# Recognition of an abasic site processing protein by a minibinder

The target was an abasic site processing protein from Verrucomicrobiota, possibly a single domain of it. Its binding site combined strands and loops bearing nonpolar patches, exposed backbone and several basic side chains.

Target sequence: MCGRYTLHTNKKKLAEAIAKAIPETYAPDYNIAPGSDVLSISNESTAMMQWGLKTPQNFHVNARLEKADSTPRFRDAWEENRCLIPANGFYEWLNDGIRKQPYYIHSPLDDILYFAGLWFPSSVSDLQAHCVILTMEANNDVHDIHQRMPVCLSKNLHQDWLRNTLPKDEVLAFASKASFAKHTVSTRVNSTQNKDSRLIVATAPQNDEQMQLF

Starting binder, 74 residues: RRRTPSQLRALVQENAAPAMRQLFDEILARFVAANGPADTEESGAAFLKDLSRGFKDPGDDDDPDAARDIFLLL

Here is the predicted structure of the unmutated complex.
Amino acid sequence: MCGRYTLHTNKKKLAEAIAKAIPETYAPDYNIAPGSDVLSISNESTAMMQWGLKTPQNFHVNARLEKADSTPRFRDAWEENRCLIPANGFYEWLNDGIRKQPYYIHSPLDDILYFAGLWFPSSVSDLQAHCVILTMEANNDVHDIHQRMPVCLSKNLHQDWLRNTLPKDEVLAFASKASFAKHTVSTRVNSTQNKDSRLIVATAPQNDEQMQLF
Amino acid sequence: RRRTPSQLRALVQENAAPAMRQLFDEILARFVAANGPADTEESGAAFLKDLSRGFKDPGDDDDPDAARDIFLLL
């Protein structure tokens, strides 16, 4: 499940990469967490949307690609409200039964990844649009850290995706081929109060020797 | 590693974004109303299990740690 990521590209470079205007409230962040306002790209524009869809009993930050087109909660958005969520990389925690080791995962080829997402329009009772990130089974680059990864779409797929014409089987086939590099980072990332550039710096793994003895 | 509901709340207050803090408190209040106010490791484990169930899509049962990952209860 994708629950933490980065978007720290300066506004000018980001506008160039996306070829759309960037909202005035955009600010770089090395530790974006659920419930935050995040940059989202729809077919027509960009917007800051709240990451997470609140229902009476739940709060959904992801949707599984395998079921998003048939799950009642997501089906209408799958048909009509697809978005892209730019990111420089994302975090996952390797759970070895003793501790959780954070990793930063990013593209070795591109500065910006584009997560496939679904979005939900604002209303008179909720003045903010919401979004969720689609997930899939992790590929070989990610599977040793976590079972799931975000669905990442290369730029040649963006137009078809945003126009709702990219079929699920093509999303799965192309996104599964993404390549990722990864490295361990400091547990400082665990607190959302930390948002500085040092968070993505490669850092020696936690001391496992003493923890494994307990 | 095992925590009481109060200990779980403290972790969320420290680590989660404000919207997630509010959501956690709403869900905790509902759990307490249904199950009583006991602040034990047993009630904390039961709460986490109940909480994790609320964040999965229908037919998903493969991530018992979903609530921990979403609320950053590392």

Initially, binder Met20 and Leu23 lay against target Phe59, binder Ile70 met target Met1 and Val61, and binder Glu26 and Asp57 paired with target Lys54 and Arg73. All structures and binding changes described here were computed rather than measured. Each binder mutant was compared with the best design so far, called the reference.

## 1. Arg68→Ile, Leu72→Met and Leu74→Gln

Near the binder's C terminus, Arg68 and Leu74 grazed target Lys100, while Leu72 rested on target Arg4. Predicted affinity was maintained after the three mutations, which were not kept. Met72 preserved the packing and the other two stayed peripheral. New bonds elsewhere, to target Thr192 and Lys100, brought no evident benefit.

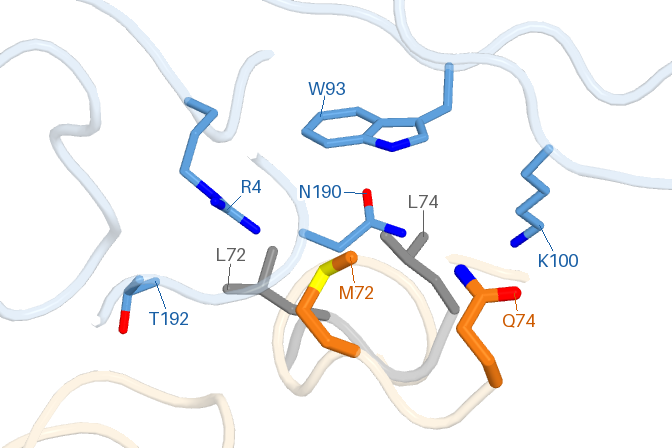
Leu72→Met and Leu74→Gln near target Arg4, Lys100 and Asn190, with old side chains gray, new ones orange and target residues blue. Throughout, dashed lines are the polar contacts of just the one model drawn; some don't hold up in repeat predictions, and the text doesn't count them.

## 2. Gly54→Ser and Arg68→Ser

Binder Gly54, in helix 3, made a backbone hydrogen bond to target Asn58, and Arg68 brushed target Lys100. Modelled binding was on par with that of the reference, which stood. Ser54 bonded instead to the backbone of target Phe59, apparently an even exchange.

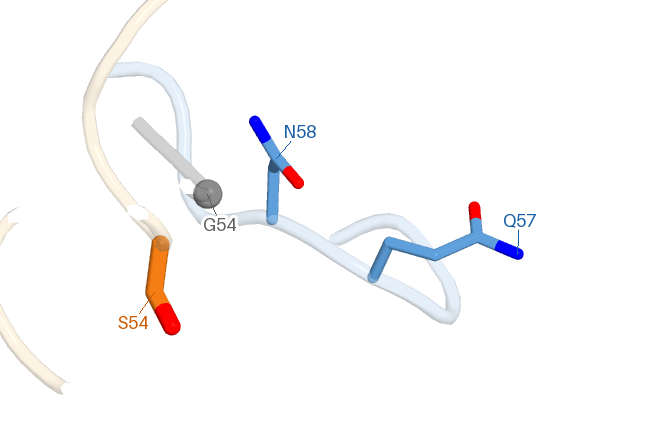
Gly54→Ser beside target Gln57 and Asn58.

## 3. Gly54→Ser

This mutant replaced only the glycine bonded to target Asn58. All told, it was predicted to bind no differently and was set aside. The binder shifted, leaving Ser54 without a stable partner and breaking the salt bridge from binder Asp57 to target Arg73. The contacts did not explain why this cost nothing.

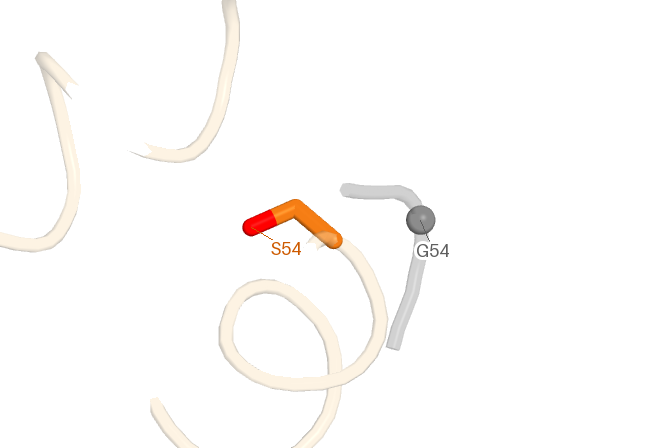
Gly54→Ser, with the old binder superimposed on the new pose and no target residue close enough to draw.

## 4. Asn15→Thr and Asp62→Tyr

Binder Asn15, in helix 1, formed a backbone hydrogen bond to target Thr192, whereas loop residue Asp62 had no lasting contact. The pair underperformed the reference by a wide predicted margin and was dropped. The mutant could not be placed reliably on the target. β-Branched threonine may have disturbed the helix, but either mutation could have been responsible.

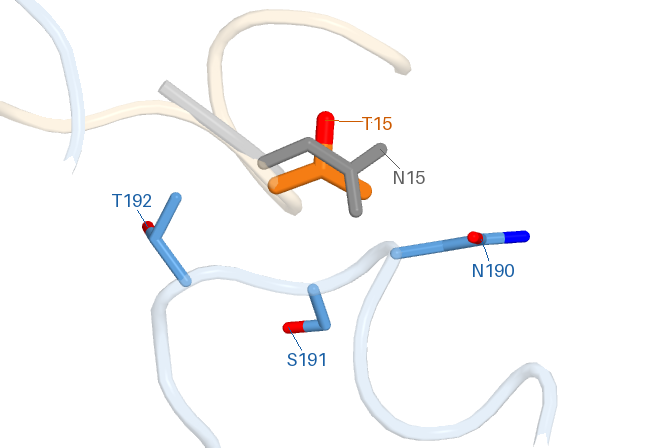
Asn15→Thr, overlaid on the earlier pose, near target Asn190, Ser191 and Thr192.

## 5. Pro37→Asp

Pro37 occupied a binder loop and did not steadily touch the target. With aspartate there, the binder was expected to bind just as tightly, and proline stayed. Asp37 likewise found no partner, which probably explained the indifference, although binder Ala17 gained a backbone hydrogen bond to target Thr192.

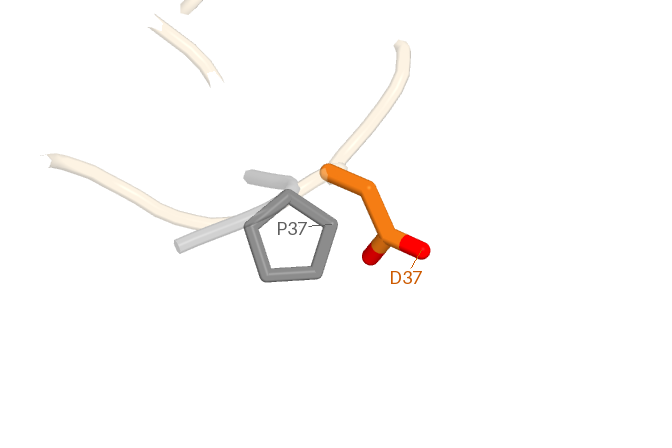
Pro37→Asp, with no target residue near enough to show.

## 6. Gly59→Tyr

Binder loop residue Gly59 made a backbone hydrogen bond to target Lys67. Computed affinity held level with tyrosine, leaving the reference in place. Tyr59 leaned on target Thr71, and this packing may have offset the lost bond.

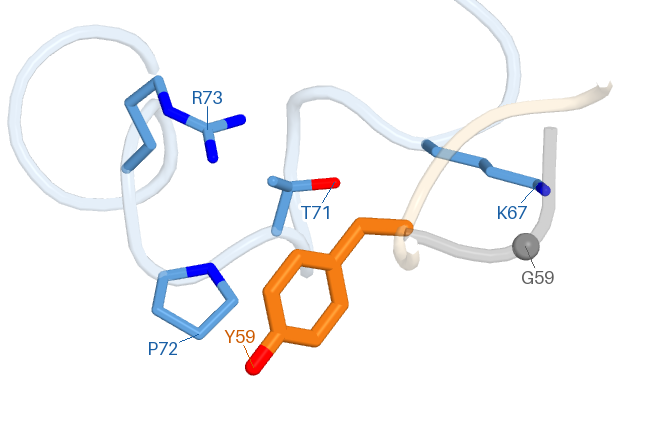
Gly59→Tyr near target Lys67, Thr71, Pro72 and Arg73.

## 7. Glu14→Asn, Asp62→Glu and Asp69→Thr

Binder Glu14 skimmed target Ser191 and Gln193, Asp62 had no steady partner, and Asp69, in helix 4, lay against target Met1. Predicted binding was worse than that of the reference, and the mutations were discarded. No dependable binding arrangement emerged. Disruption around target Met1 was plausible, but Asp69→Thr was never tested alone.

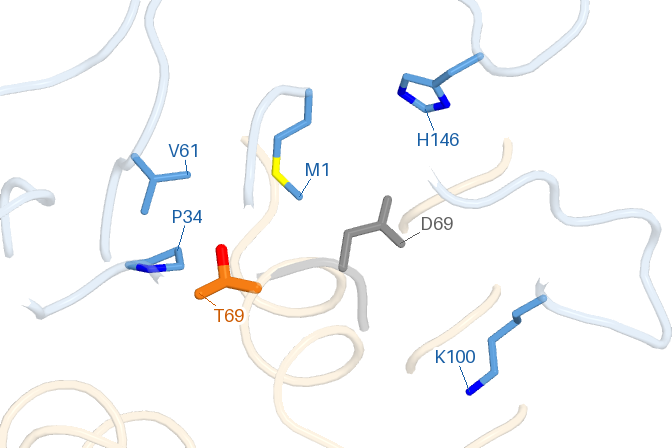
Asp69→Thr with target Met1, Pro34, Val61, Lys100 and His146.

## 8. Leu23→His and Gly54→Ser

Binder Leu23, in helix 2, touched target Phe59, and Gly54 bonded to the adjacent target Asn58. Overall, the double mutant was predicted to bind far more strongly, and it became the reference.

His23 packed against both target residues and hydrogen-bonded to target Lys54. Ser54 made backbone bonds to target Asn58 and Phe59, while binder Arg30 reached the backbone of target Pro56. Histidine's flat ring and polar nitrogens seemed suited to this partly aromatic, partly polar surface. Since Gly54→Ser alone had been neutral, the gain pointed to His23, possibly in cooperation with the serine.

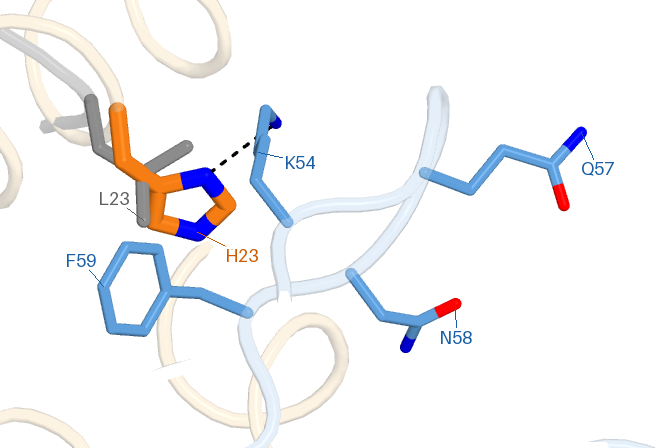
Leu23→His among target Lys54, Gln57, Asn58 and Phe59.

## 9. Lys56→Val

Binder loop residue Lys56 made only glancing contact with target Asn58 and His60. The valine mutant was expected to bind as tightly as the new reference and was not adopted. Val56 gained a backbone hydrogen bond to target Asn58, perhaps offset by repulsion as binder Arg68 approached target Lys100.

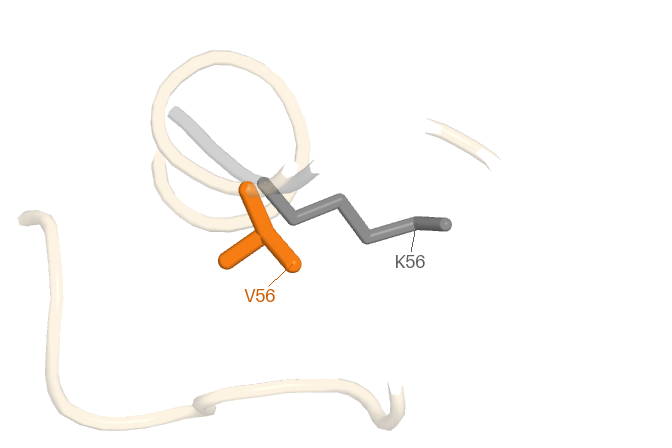
Lys56→Val, with no target residue within drawing range.

## 10. Lys56→His and Asp57→Glu

Beside the loosely engaged Lys56, binder Asp57 hydrogen-bonded to target His60 and touched target Phe74. The mutant matched the reference in the prediction and did not replace it. His56 made a backbone bond to target Asn58, while Glu57 lay along target His60, Thr71 and Phe74 and paired with target Arg73. Either acid appeared to suit this patch.

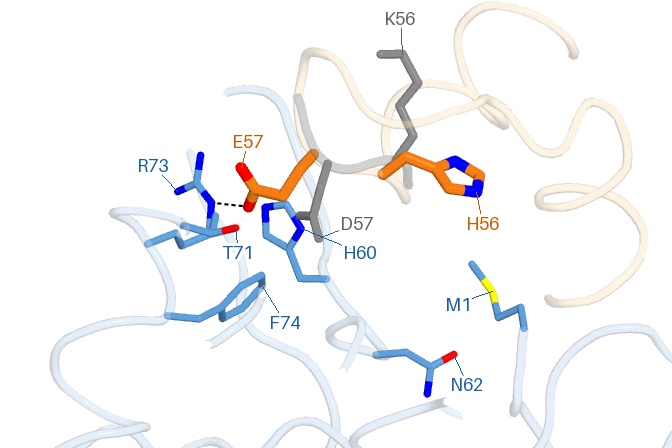
Asp57→Glu and Lys56→His near target His60, Thr71, Arg73 and Phe74.

## 11. Ala19→Phe, His23→Leu and Phe55→Tyr

All three original binder residues converged on target Phe59, with His23 also engaging target Lys54 and Asn58. Predicted affinity decreased sharply, so the reference was retained. Leu23 kept only the Phe59 contact, Tyr55 nearly lost that ring, and Phe19 met target Gly35 and Phe59. Removing histidine probably contributed, in line with mutant 8, though the larger aromatic side chains could also have hurt.

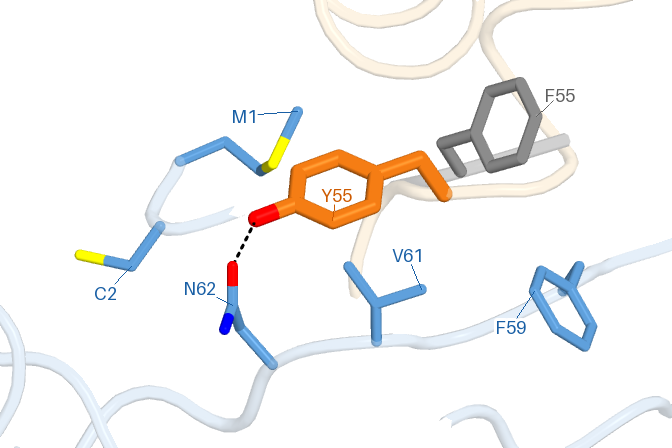
Phe55→Tyr near target Met1, Phe59 and Val61.

## 12. Leu72→Pro

In the binder's tail, Leu72 nestled against target Arg4, Trp93 and Asn190. Modelled binding with proline was better than that of the reference, and the mutation was carried forward. Pro72 kept the same partners, while binder Leu73 gained packing against target Asn190 and Ser191. Proline restricts backbone rotation and may have held the tail in a favorable shape.

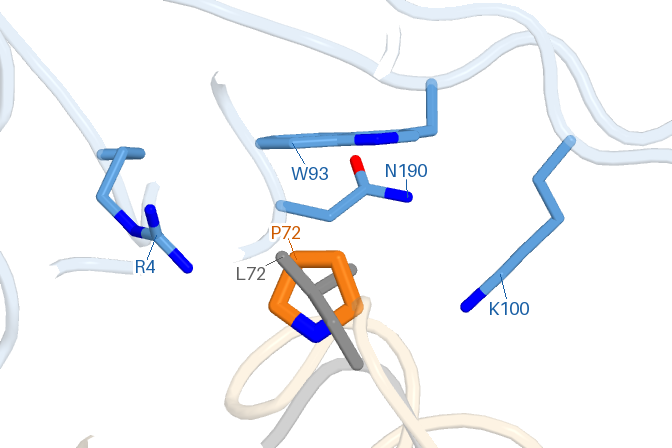
Leu72→Pro with target Arg4, Trp93, Lys100 and Asn190.

## 13. Arg53→Glu and Ser54→Val

Both residues of binder helix 3 made backbone bonds to target Asn58, and Ser54 also bonded to target Phe59. Taken together, the mutations gave much weaker predicted binding and were rejected. Those bonds survived and Val54 added packing, but binder His23 and Lys56 lost contacts with target Asn58, and binder Asp57 lost its salt bridge to target Arg73. Valine's branching or the charge reversal may have unsettled the region.

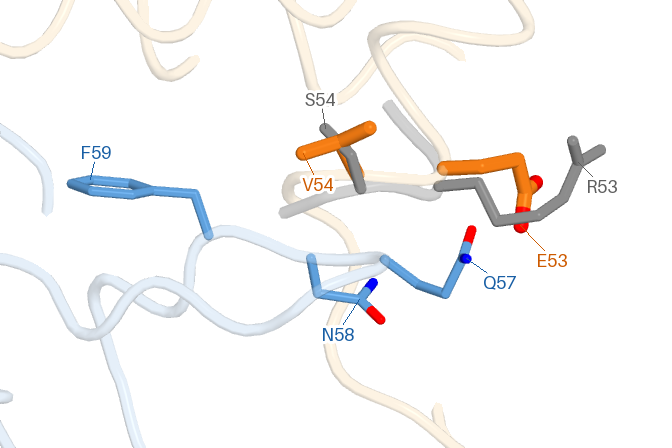
Ser54→Val and Arg53→Glu beside target Gln57, Asn58 and Phe59.

## 14. Ala17→Asn, Gln22→Glu and Lys56→Val

Binder loop residue Ala17 rested on target Gly35 and Ser36, Gln22 had no stable contact, and Lys56 made a backbone bond to target Asn58. With these mutations the binder was expected to bind more tightly, and all three entered the reference.

Asn17 hydrogen-bonded to the backbone of target Pro34, and binder Asn15 gained a backbone pairing with target Thr192. Contacts at binder positions 22 and 56 were unchanged. An amide satisfying exposed backbone offered a plausible explanation, especially as Lys56→Val had earlier been neutral, but no mutant isolated it.

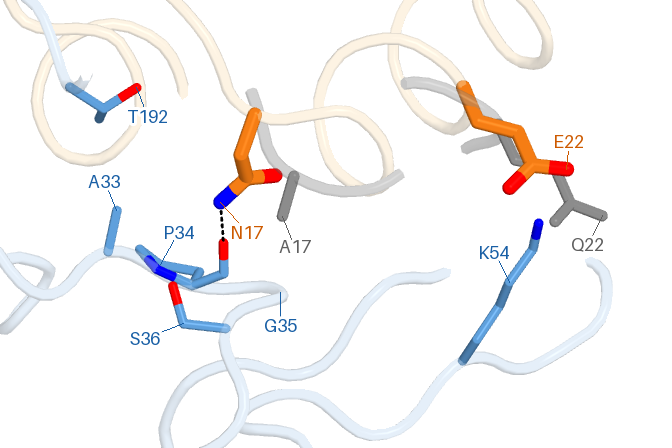
Ala17→Asn and Gln22→Glu with target Pro34, Gly35, Ser36, Lys54 and Thr192.

## 15. Arg53→Leu, Ile70→Phe and Pro72→Tyr

Binder Arg53 made a backbone bond to target Asn58. Ile70 fitted against target Met1, Pro34 and Val61, and Pro72 against target Arg4, Trp93 and Asn190. The set fell far short of the reference in predicted binding and was not kept. All three positions retained their partners, and Phe70 added target Gly3, but binder Phe55 and Asp57 lost packing. Crowding by the rings or loss of proline's rigidity might have been responsible.

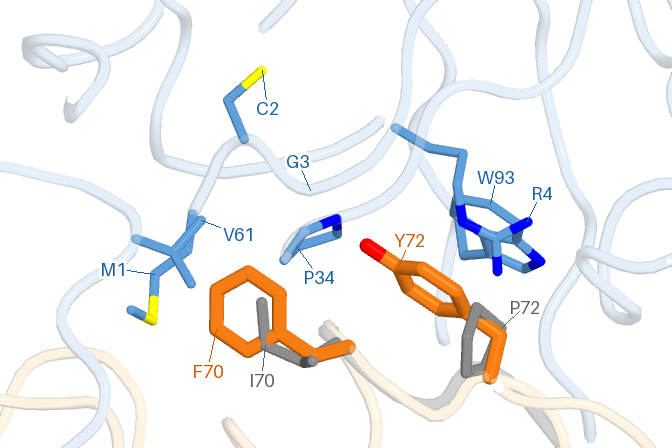
Ile70→Phe and Pro72→Tyr near target Met1, Gly3, Arg4, Pro34, Val61 and Trp93.

## What the target favored

The best design was mutant 14, carrying Ala17→Asn, Gln22→Glu, Leu23→His, Gly54→Ser, Lys56→Val and Leu72→Pro. It had a confidently modelled interface and far better predicted binding than the start.

Final sequence: RRRTPSQLRALVQENANPAMREHFDEILARFVAANGPADTEESGAAFLKDLSRSFVDPGDDDDPDAARDIFPLL

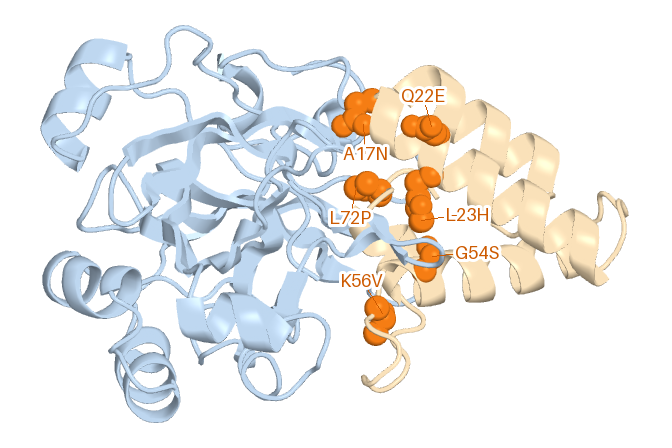
The final complex, with the target pale blue, the binder pale orange and side chains differing from the start as orange spheres.

The predictions favored a binder that enclosed target Asn58 and Phe59 with histidine at position 23, nonpolar Met20 and Phe55, and backbone hydrogen bonds around a small residue at 54. Binder Ile70 covered the nonpolar patch at target Met1, and a rigid proline at 72 suited the surface at target Trp93. In the best model, binder Asn15 and Asn17 bonded to target loops, while acidic Glu26 paired with target Lys54, and Asp60 with target Arg64 and Lys67.

The predictions disfavored combinations that put larger aromatic residues at binder positions 19, 55, 70 or 72, removed His23, paired Glu53 with Val54, or replaced Asn15 or Asp69, although individual blame remained uncertain. Extra contacts alone often left predicted binding unchanged, and added bulk repeatedly coincided with lost interactions elsewhere.